# Mutating a minibinder against mouse Testis-expressed protein 30

The target is Testis-expressed protein 30 from Mus musculus.

Target sequence: MSHTEVKLKIPFGNKLLDAVCLVPNKNIAYGIILTHGASGDMNLPHLMSLASHLASHGFFCLRFTCKGLNIVHRIKAYKAVLNYLKTSGEYKLAGVFLGGRSMGSRAAASVMCHTEPDDADDFVRGLICISYPLHHPKQQHKLRDEDLFRIKDPVLFVSGSADEMCEKNLLEKVAQKMQAPSKIHWIEKANHSMAVKGRSTNDVFKEINTQILFWIQEITEMDKK

Starting minibinder: ELTDDEYDFVYEFVHDGKSEEALRKALEEELEDEEDEEEKKEEIEELISYFKIFRKEYDKKNQ

Modelled complex:
Amino acid sequence: MSHTEVKLKIPFGNKLLDAVCLVPNKNIAYGIILTHGASGDMNLPHLMSLASHLASHGFFCLRFTCKGLNIVHRIKAYKAVLNYLKTSGEYKLAGVFLGGRSMGSRAAASVMCHTEPDDADDFVRGLICISYPLHHPKQQHKLRDEDLFRIKDPVLFVSGSADEMCEKNLLEKVAQKMQAPSKIHWIEKANHSMAVKGRSTNDVFKEINTQILFWIQEITEMDKK
Amino acid sequence: ELTDDEYDFVYEFVHDGKSEEALRKALEEELEDEEDEEEKKEEIEELISYFKIFRKEYDKKNQ
Repeated sequence: MSHTEVKLKIPFGNKLLDAVCLVPNKNIAYGIILTHGASGDMNLPHLMSLASHLASHGFFCLRFTCKGLNIVHRIKAYKAVLNYLKTSGEYKLAGVFLGGRSMGSRAAASVMCHTEPDDADDFVRGLICISYPLHHPKQQHKLRDEDLFRIKDPVLFVSGSADEMCEKNLLEKVAQKMQAPSKIHWIEKANHSMAVKGRSTNDVFKEINTQILFWIQEITEMDKK
Repeated sequence: ELTDDEYDFVYEFVHDGKSEEALRKALEEELEDEEDEEEKKEEIEELISYFKIFRKEYDKKNQ
């Protein structure tokens, strides 16, 4: 195996958050934090597939579970996980990317906004949003974009072109107005859960994981220059 | 009308192929601290009713 799996519990108030780290067997410099959406947990097949893919390329990967419908609670949990990695000293990461699926990506985006970017926060290197829920299907005039406009670090969106919670033209307009460098990779005909008629789930995961890895590598290679 | 958080929660359960029972269990866990059992029951049933509506809409579009 190119990495070691470590199960851990992260303090969060009077509670413990379940987490799993994939720790590359070689020197590591960057990591990724990933969390699930409204349903499921850290063991969603795609999150496991993505974490394994990134770890096999030398990236530390932490997945964590925080269930519930309260976005503020999830944001606080995400911040606790980030702080754990910043202060633990065990892995000596030079930086991390924040990421998540759907509701988890909203939490990650909000964490990016509430971290002081000029306060030695070279630690957070970018945001990865999978199926970002920009709007409700029936309320396309009400966009969840305020946090996105506050972000200054690079952002990658990976979204389905048939996702009813994220119209292509609307996300493209938001990205054009963002001060952060942003990239959108559209999964052709994918819905909110990344299902595509005529494509296996594994094929779609491979496309998503490849795009995320490439994007992370571009950013981390720029740091070497 | 659902709050933003309630909408996302119910909608994702539909899109992830979760059952009505799975949603009910998750909501019972979410509201376990609510002491008013009648209000807790009403809120859960309201969200389940929206789940059923979203389920039907999803099935119609994805036949």

All structures and binding effects here are computed by a model rather than measured.

## Phe9→Gln and Tyr11→Val

The first design makes two mutations in the binder's helix 1, Phe9→Gln and Tyr11→Val, and predicted binding is sharply reduced. Gln9 keeps the target's Ala38 and Leu69 but loses Gly68. Val11 still meets target Pro137 and Met165, without tyrosine's packing against His192 or hydrogen bond to Glu164. Losing either ring could be responsible.

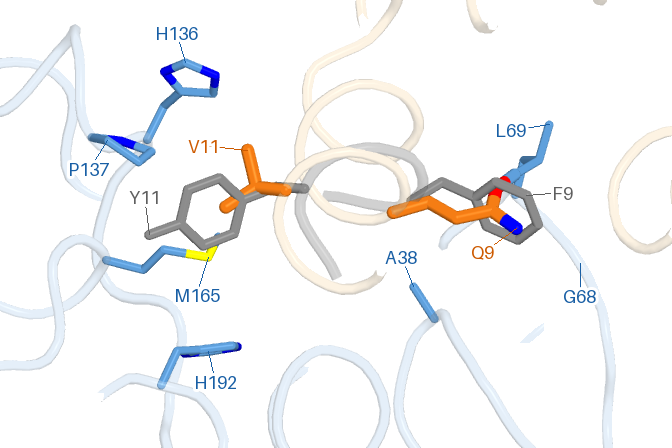
Phe9→Gln and Tyr11→Val, with old side chains gray, new ones orange, and target residues including Ala38, Leu69, Pro137 and Met165 blue. These views use one predicted model apiece and draw its polar contacts as dashes; some don't hold up in repeat predictions, and the text doesn't count them.

## Asp8→Trp

Asp8→Trp, also in helix 1, is predicted to be deleterious. Aspartate forms salt bridges with the target's Arg106 and Arg144, whereas tryptophan lies against both arginines, Met103, Pro133, His136 and Met165. Binder Asp5 also loses its hold on target Ile71, suggesting that the bulky ring disturbs how the helix sits.

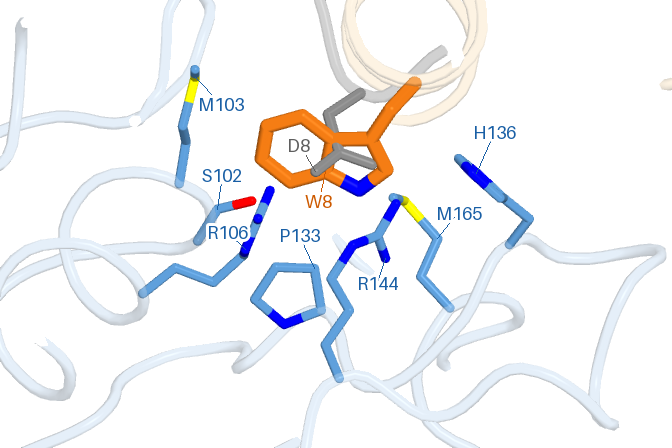
Asp8→Trp among target Met103, Arg106, His136 and Arg144.

## Tyr7→Gln

With Tyr7→Gln in helix 1, predicted binding is improved. Tyrosine rests against the target's His136 and Pro137, while glutamine stays against His136 and hydrogen bonds to it and to Gln139. A slimmer, flexible side chain seems to suit this polar patch. This becomes the best design so far.

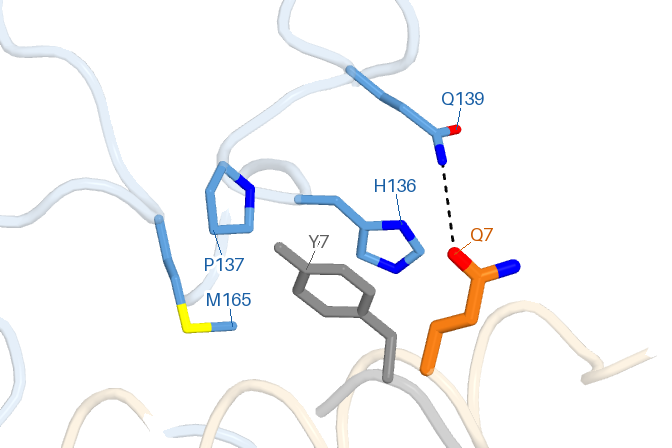
Tyr7→Gln beside target His136, Pro137 and Gln139.

## Asp8→Asn and Asp33→Gln

Adding Asp8→Asn and the loop mutation Asp33→Gln gives a poorer predicted binder. Asn8 hydrogen bonds to target Arg106 and touches Pro133 and Arg144, but cannot form aspartate's salt bridges. Gln33 gives up a salt bridge to target Lys15. Both charges go at once, so their costs cannot be separated.

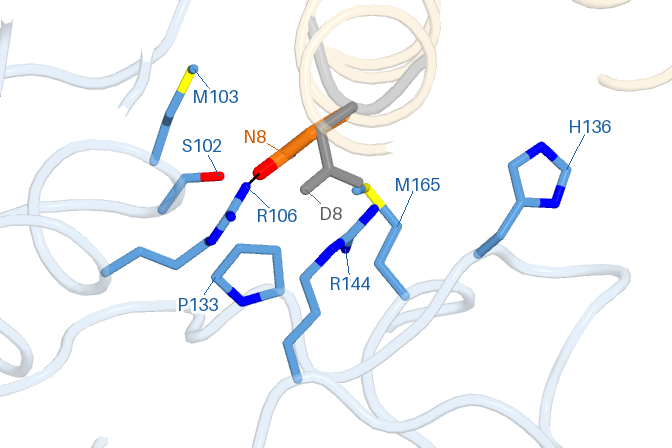
Asp8→Asn near target Arg106, Pro133 and Arg144.

## Gln7→Lys and His15→Leu

Gln7→Lys and His15→Leu, both in helix 1, leave predicted binding essentially unchanged. Lys7 still leans on target His136 without glutamine's hydrogen bonds, so those bonds may be dispensable. His15 contacts target Pro137, Glu164, Met165 and His192, and leucine keeps all but Pro137. Neither mutation is kept.

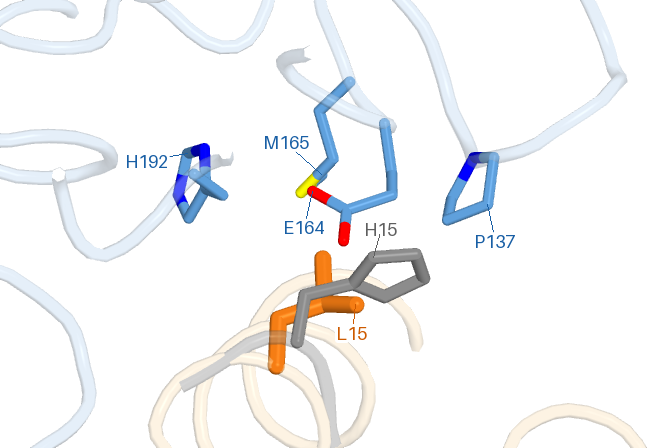
His15→Leu with target Pro137, Glu164, Met165 and His192.

## His15→Phe and Lys18→Leu

Together, His15→Phe and Lys18→Leu are predicted to be neutral. Phenylalanine covers the same target residues as histidine, one flat ring replacing another. In the following binder loop, Leu18 only grazes target Ser39, against which lysine rests. The best design so far stays the same.

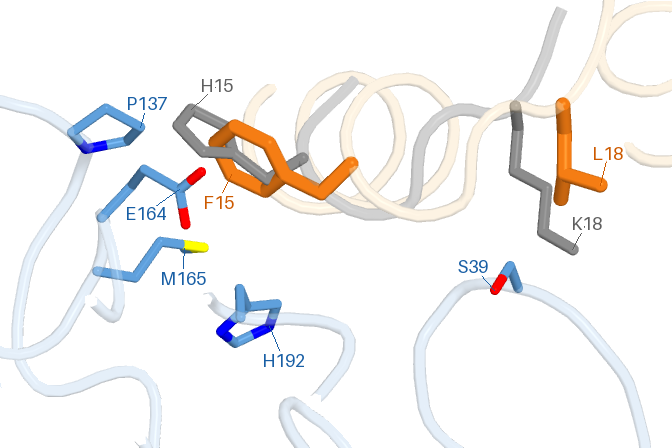
His15→Phe and Lys18→Leu near target Ser39, Pro137, Met165 and His192.

## Gln7→Tyr and His15→Phe

The predicted effect of Gln7→Tyr with His15→Phe is negative. Phe15 again preserves histidine's contacts, while Tyr7 touches target His136 without hydrogen bonding to it or Gln139. Tyrosine is the likelier cause, since it reverses the earlier beneficial mutation.

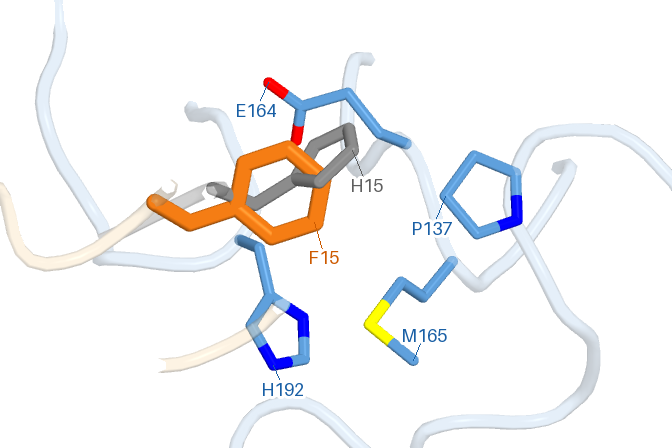
His15→Phe beside target Pro137, Glu164, Met165 and His192.

## Leu27→Trp and Asn62→Lys

Leu27→Trp in helix 2 and Asn62→Lys in helix 3 bring a large predicted loss. Beforehand, Leu27 touches target Leu69 and Asn62 hydrogen bonds to target Glu164. The mutant cannot be placed reliably on the target, so no new contacts explain the result.

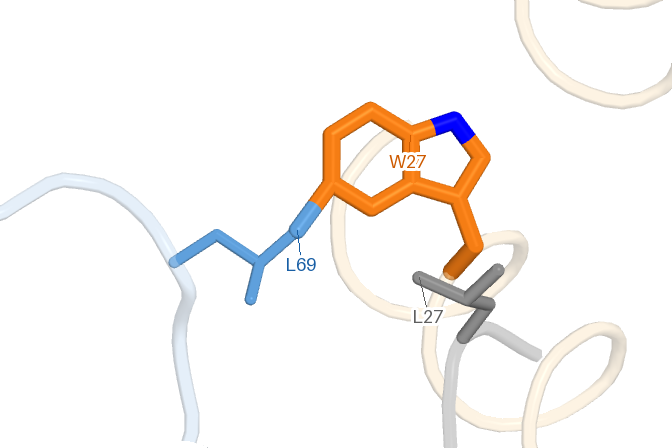
Leu27→Trp with target Leu69.

## Glu12→Val

Glu12→Val, in helix 1, makes a far poorer predicted binder. Glutamate forms a salt bridge with target Arg101 and hydrogen bonds to Ser102 and the backbone of Ala38 and Met103. Valine merely touches Ala38. Short and nonpolar, it cannot replace that network, which probably explains the loss.

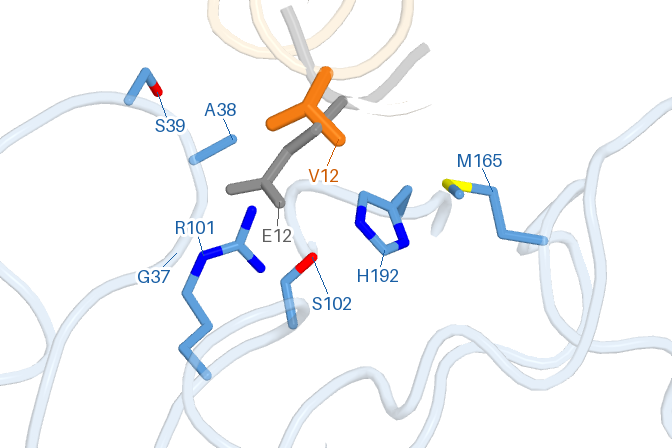
Glu12→Val among target Gly37, Ala38, Arg101 and Ser102.

## His15→Leu

With His15→Leu alone, predicted binding is about unchanged. Leucine loses target Pro137 but still meets Glu164, Met165 and His192, suggesting that this site needs packing more than histidine's particular chemistry. The binder keeps His15.

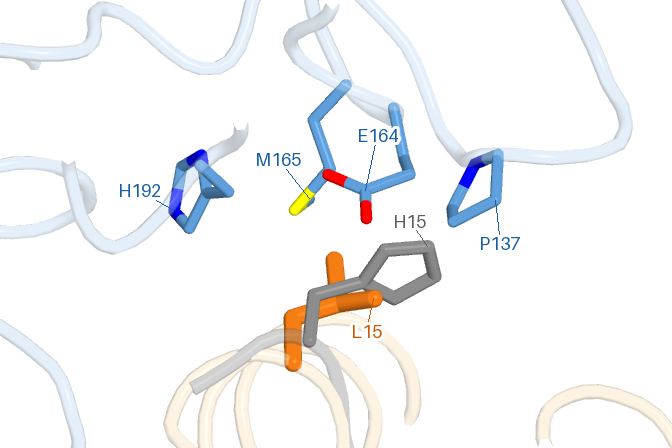
His15→Leu near target Pro137, Glu164, Met165 and His192.

## Glu30→Val and Lys52→Arg

Glu30→Val in helix 2 and Lys52→Arg in helix 3 produce a predicted gain. Valine retains glutamate's packing against target Lys67 and Gly68, though it drops a hydrogen bond to the Gly68 backbone. Binder position 52 has no lasting target contact in either form. A compact nonpolar residue may suit this target loop, but neither mutation is tested alone. Both join the best design so far.

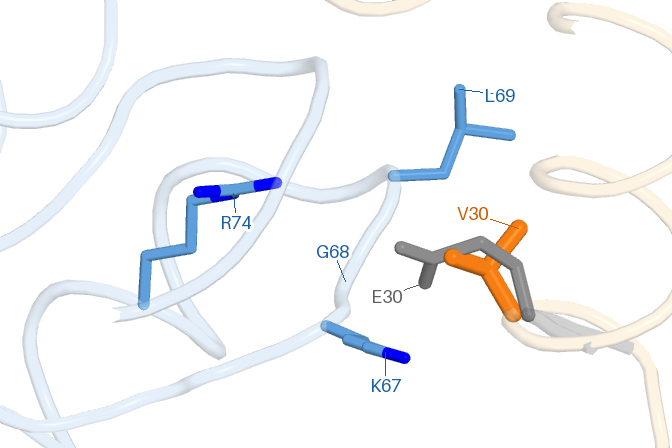
Glu30→Val beside target Lys67, Gly68 and Leu69.

## Asp8→Ser

Asp8→Ser is predicted to be neutral. Serine replaces the salt bridges to target Arg106 and Arg144 with a hydrogen bond to Arg144. The bridges apparently offer little net benefit, perhaps because pulling a charge out of water has its own cost. Serine is not carried forward.

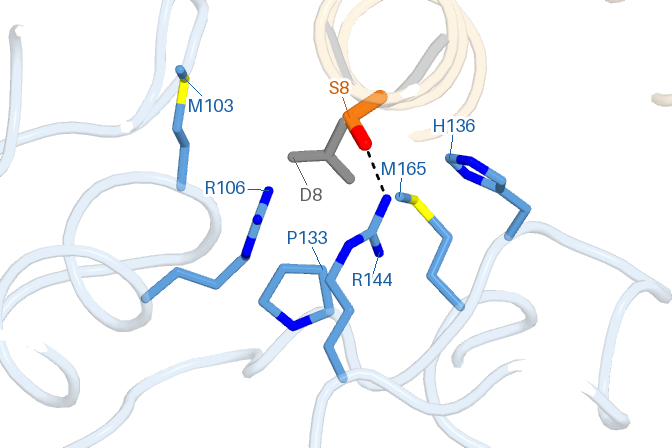
Asp8→Ser near target Arg106, His136 and Arg144.

## Phe13→Thr and Val30→Thr

Phe13→Thr in helix 1 and Val30→Thr in helix 2 reduce predicted binding. The phenylalanine ring covers target Ala38 and Ser39, whereas threonine only brushes Ser39. Thr30, valine-shaped but polar, keeps target Gly68 and trades Lys67 for Leu69. Lost nonpolar packing at either site could account for the result.

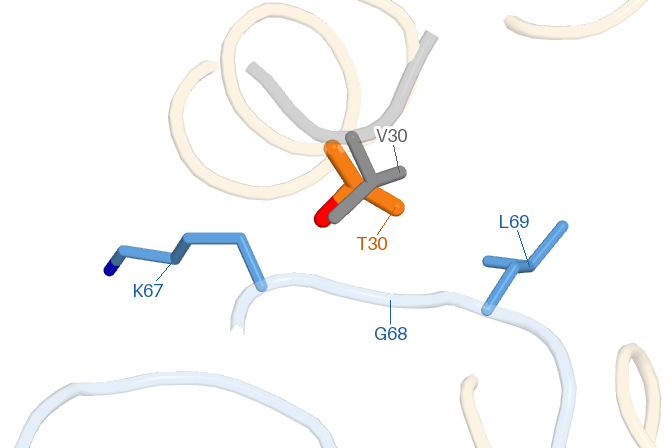
Val30→Thr with target Lys67, Gly68 and Leu69.

## Asp8→Ser and Tyr58→Asn

Pairing Asp8→Ser with Tyr58→Asn in helix 3 has a strongly negative predicted effect. Ser8 again hydrogen bonds to target Arg144 and is neutral alone, which implicates Asn58 or the combination. Tyr58 only skims target Glu164 and Asn191, so losing those contacts explains little. Its ring may instead support the binder's fold.

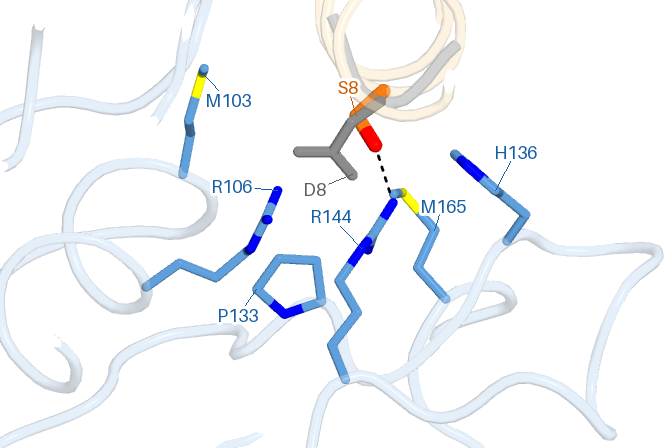
Asp8→Ser among target Met103, Arg106 and Arg144.

## His15→Phe and Glu43→Leu

After His15→Phe and Glu43→Leu, predicted binding is much the same. Phe15 once more matches histidine's contacts. Position 43, in the binder's helix 3, hardly reaches target Leu69 with either side chain, so leucine has little to pack against there. Neither mutation is retained.

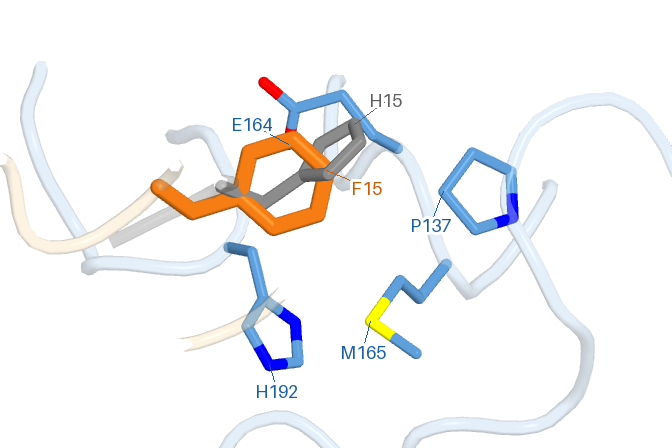
His15→Phe with target Pro137, Glu164, Met165 and His192.

## Asp8→Gly and Glu32→Lys

Asp8→Gly and the loop mutation Glu32→Lys yield a better predicted binder. Glycine gives up aspartate's salt bridges and makes only glancing contact with target His136, Arg144 and Met165. Binder position 32 has no persistent target contact before or after. The contacts don't explain the gain: removing a side chain may ease the fit, or the charge reversal may help indirectly. This is now the best design so far.

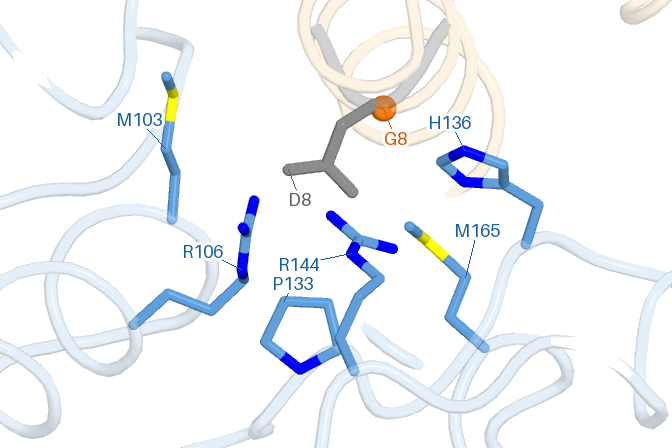
Asp8→Gly near target Arg106, His136, Arg144 and Met165.

## Glu12→Leu and Leu47→Gln

Glu12→Leu with Leu47→Gln is predicted to be highly deleterious, and the model finds no trustworthy arrangement for the complex. Leu12 lacks the carboxylate that engages target Arg101 and Ser102. Leu47, in helix 3, only grazes target Leu69 beforehand, and its part in the loss is unclear.

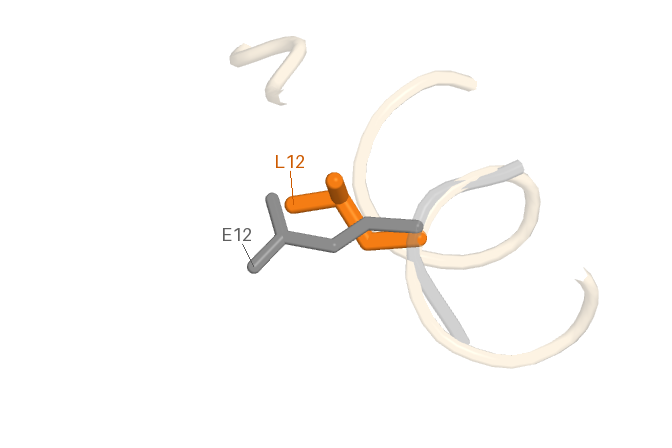
Glu12→Leu, with the old binder overlaid on the new pose and no target residue near enough to draw.

## Glu12→Leu

On its own, Glu12→Leu causes a large predicted loss. The binder shifts, and leucine lies against target Pro137, Glu164 and Met165 instead of glutamate's partners around Arg101 and Ser102. As with valine, nonpolar packing appears to be no substitute for the polar network.

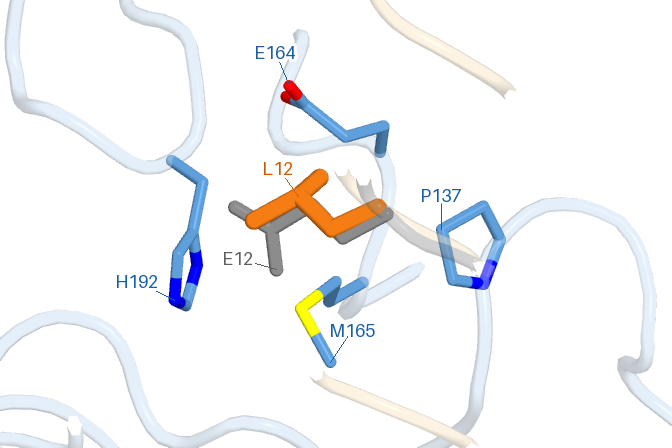
Glu12→Leu near target Pro137, Glu164, Met165 and His192, with the old binder overlaid on the new pose.

## Asp4→Ser and Asp5→Tyr

With Asp4→Ser and Asp5→Tyr at the start of helix 1, predicted binding is reduced. Ser4 keeps a backbone hydrogen bond with target His136 but loses the salt bridge to Arg144. Tyr5 still meets target Asn70 and Ile71, but forfeits the Arg106 salt bridge and the hydrogen bond to Ile71's backbone. Either acid, or both, may matter.

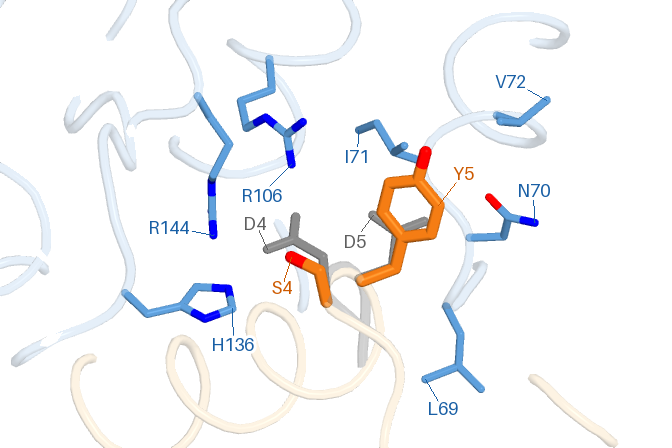
Asp4→Ser and Asp5→Tyr among target Asn70, Ile71, Arg106, His136 and Arg144.

## The final design

The best design overall carries Tyr7→Gln, Asp8→Gly, Glu30→Val, Glu32→Lys and Lys52→Arg. Its predicted binding is greatly improved over the start, and its interface is modelled with confidence.

Final sequence: ELTDDEQGFVYEFVHDGKSEEALRKALEEVLKDEEDEEEKKEEIEELISYFRIFRKEYDKKNQ

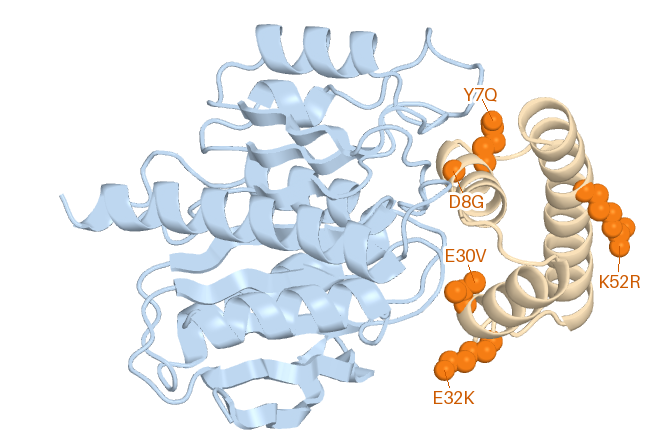
The final complex, with the target pale blue, the binder pale orange and side chains that differ from the start as orange spheres.

## What this target wants from a binder

The predictions favor an interface carried by helix 1, with glutamate at position 12 reaching the target's Arg101, Ser102 and nearby backbone. They also favor aspartates at binder positions 4 and 5, facing target Arg144 and Arg106, and aromatic rings at 9, 11 and 13, although that evidence comes from paired mutations.

Binder position 7 does better with glutamine than tyrosine beside target His136. Position 8 needs no charge and accepts small serine or glycine. Position 15 takes histidine, leucine or phenylalanine about equally, and valine at 30 appears to suit the target loop around Gly68.

In the binder, the predictions argue most clearly against nonpolar replacements for Glu12 and against bulky tryptophan at position 8. They also counsel caution over replacing Tyr58, despite its faint target contact, or changing Leu27 and Asn62 together.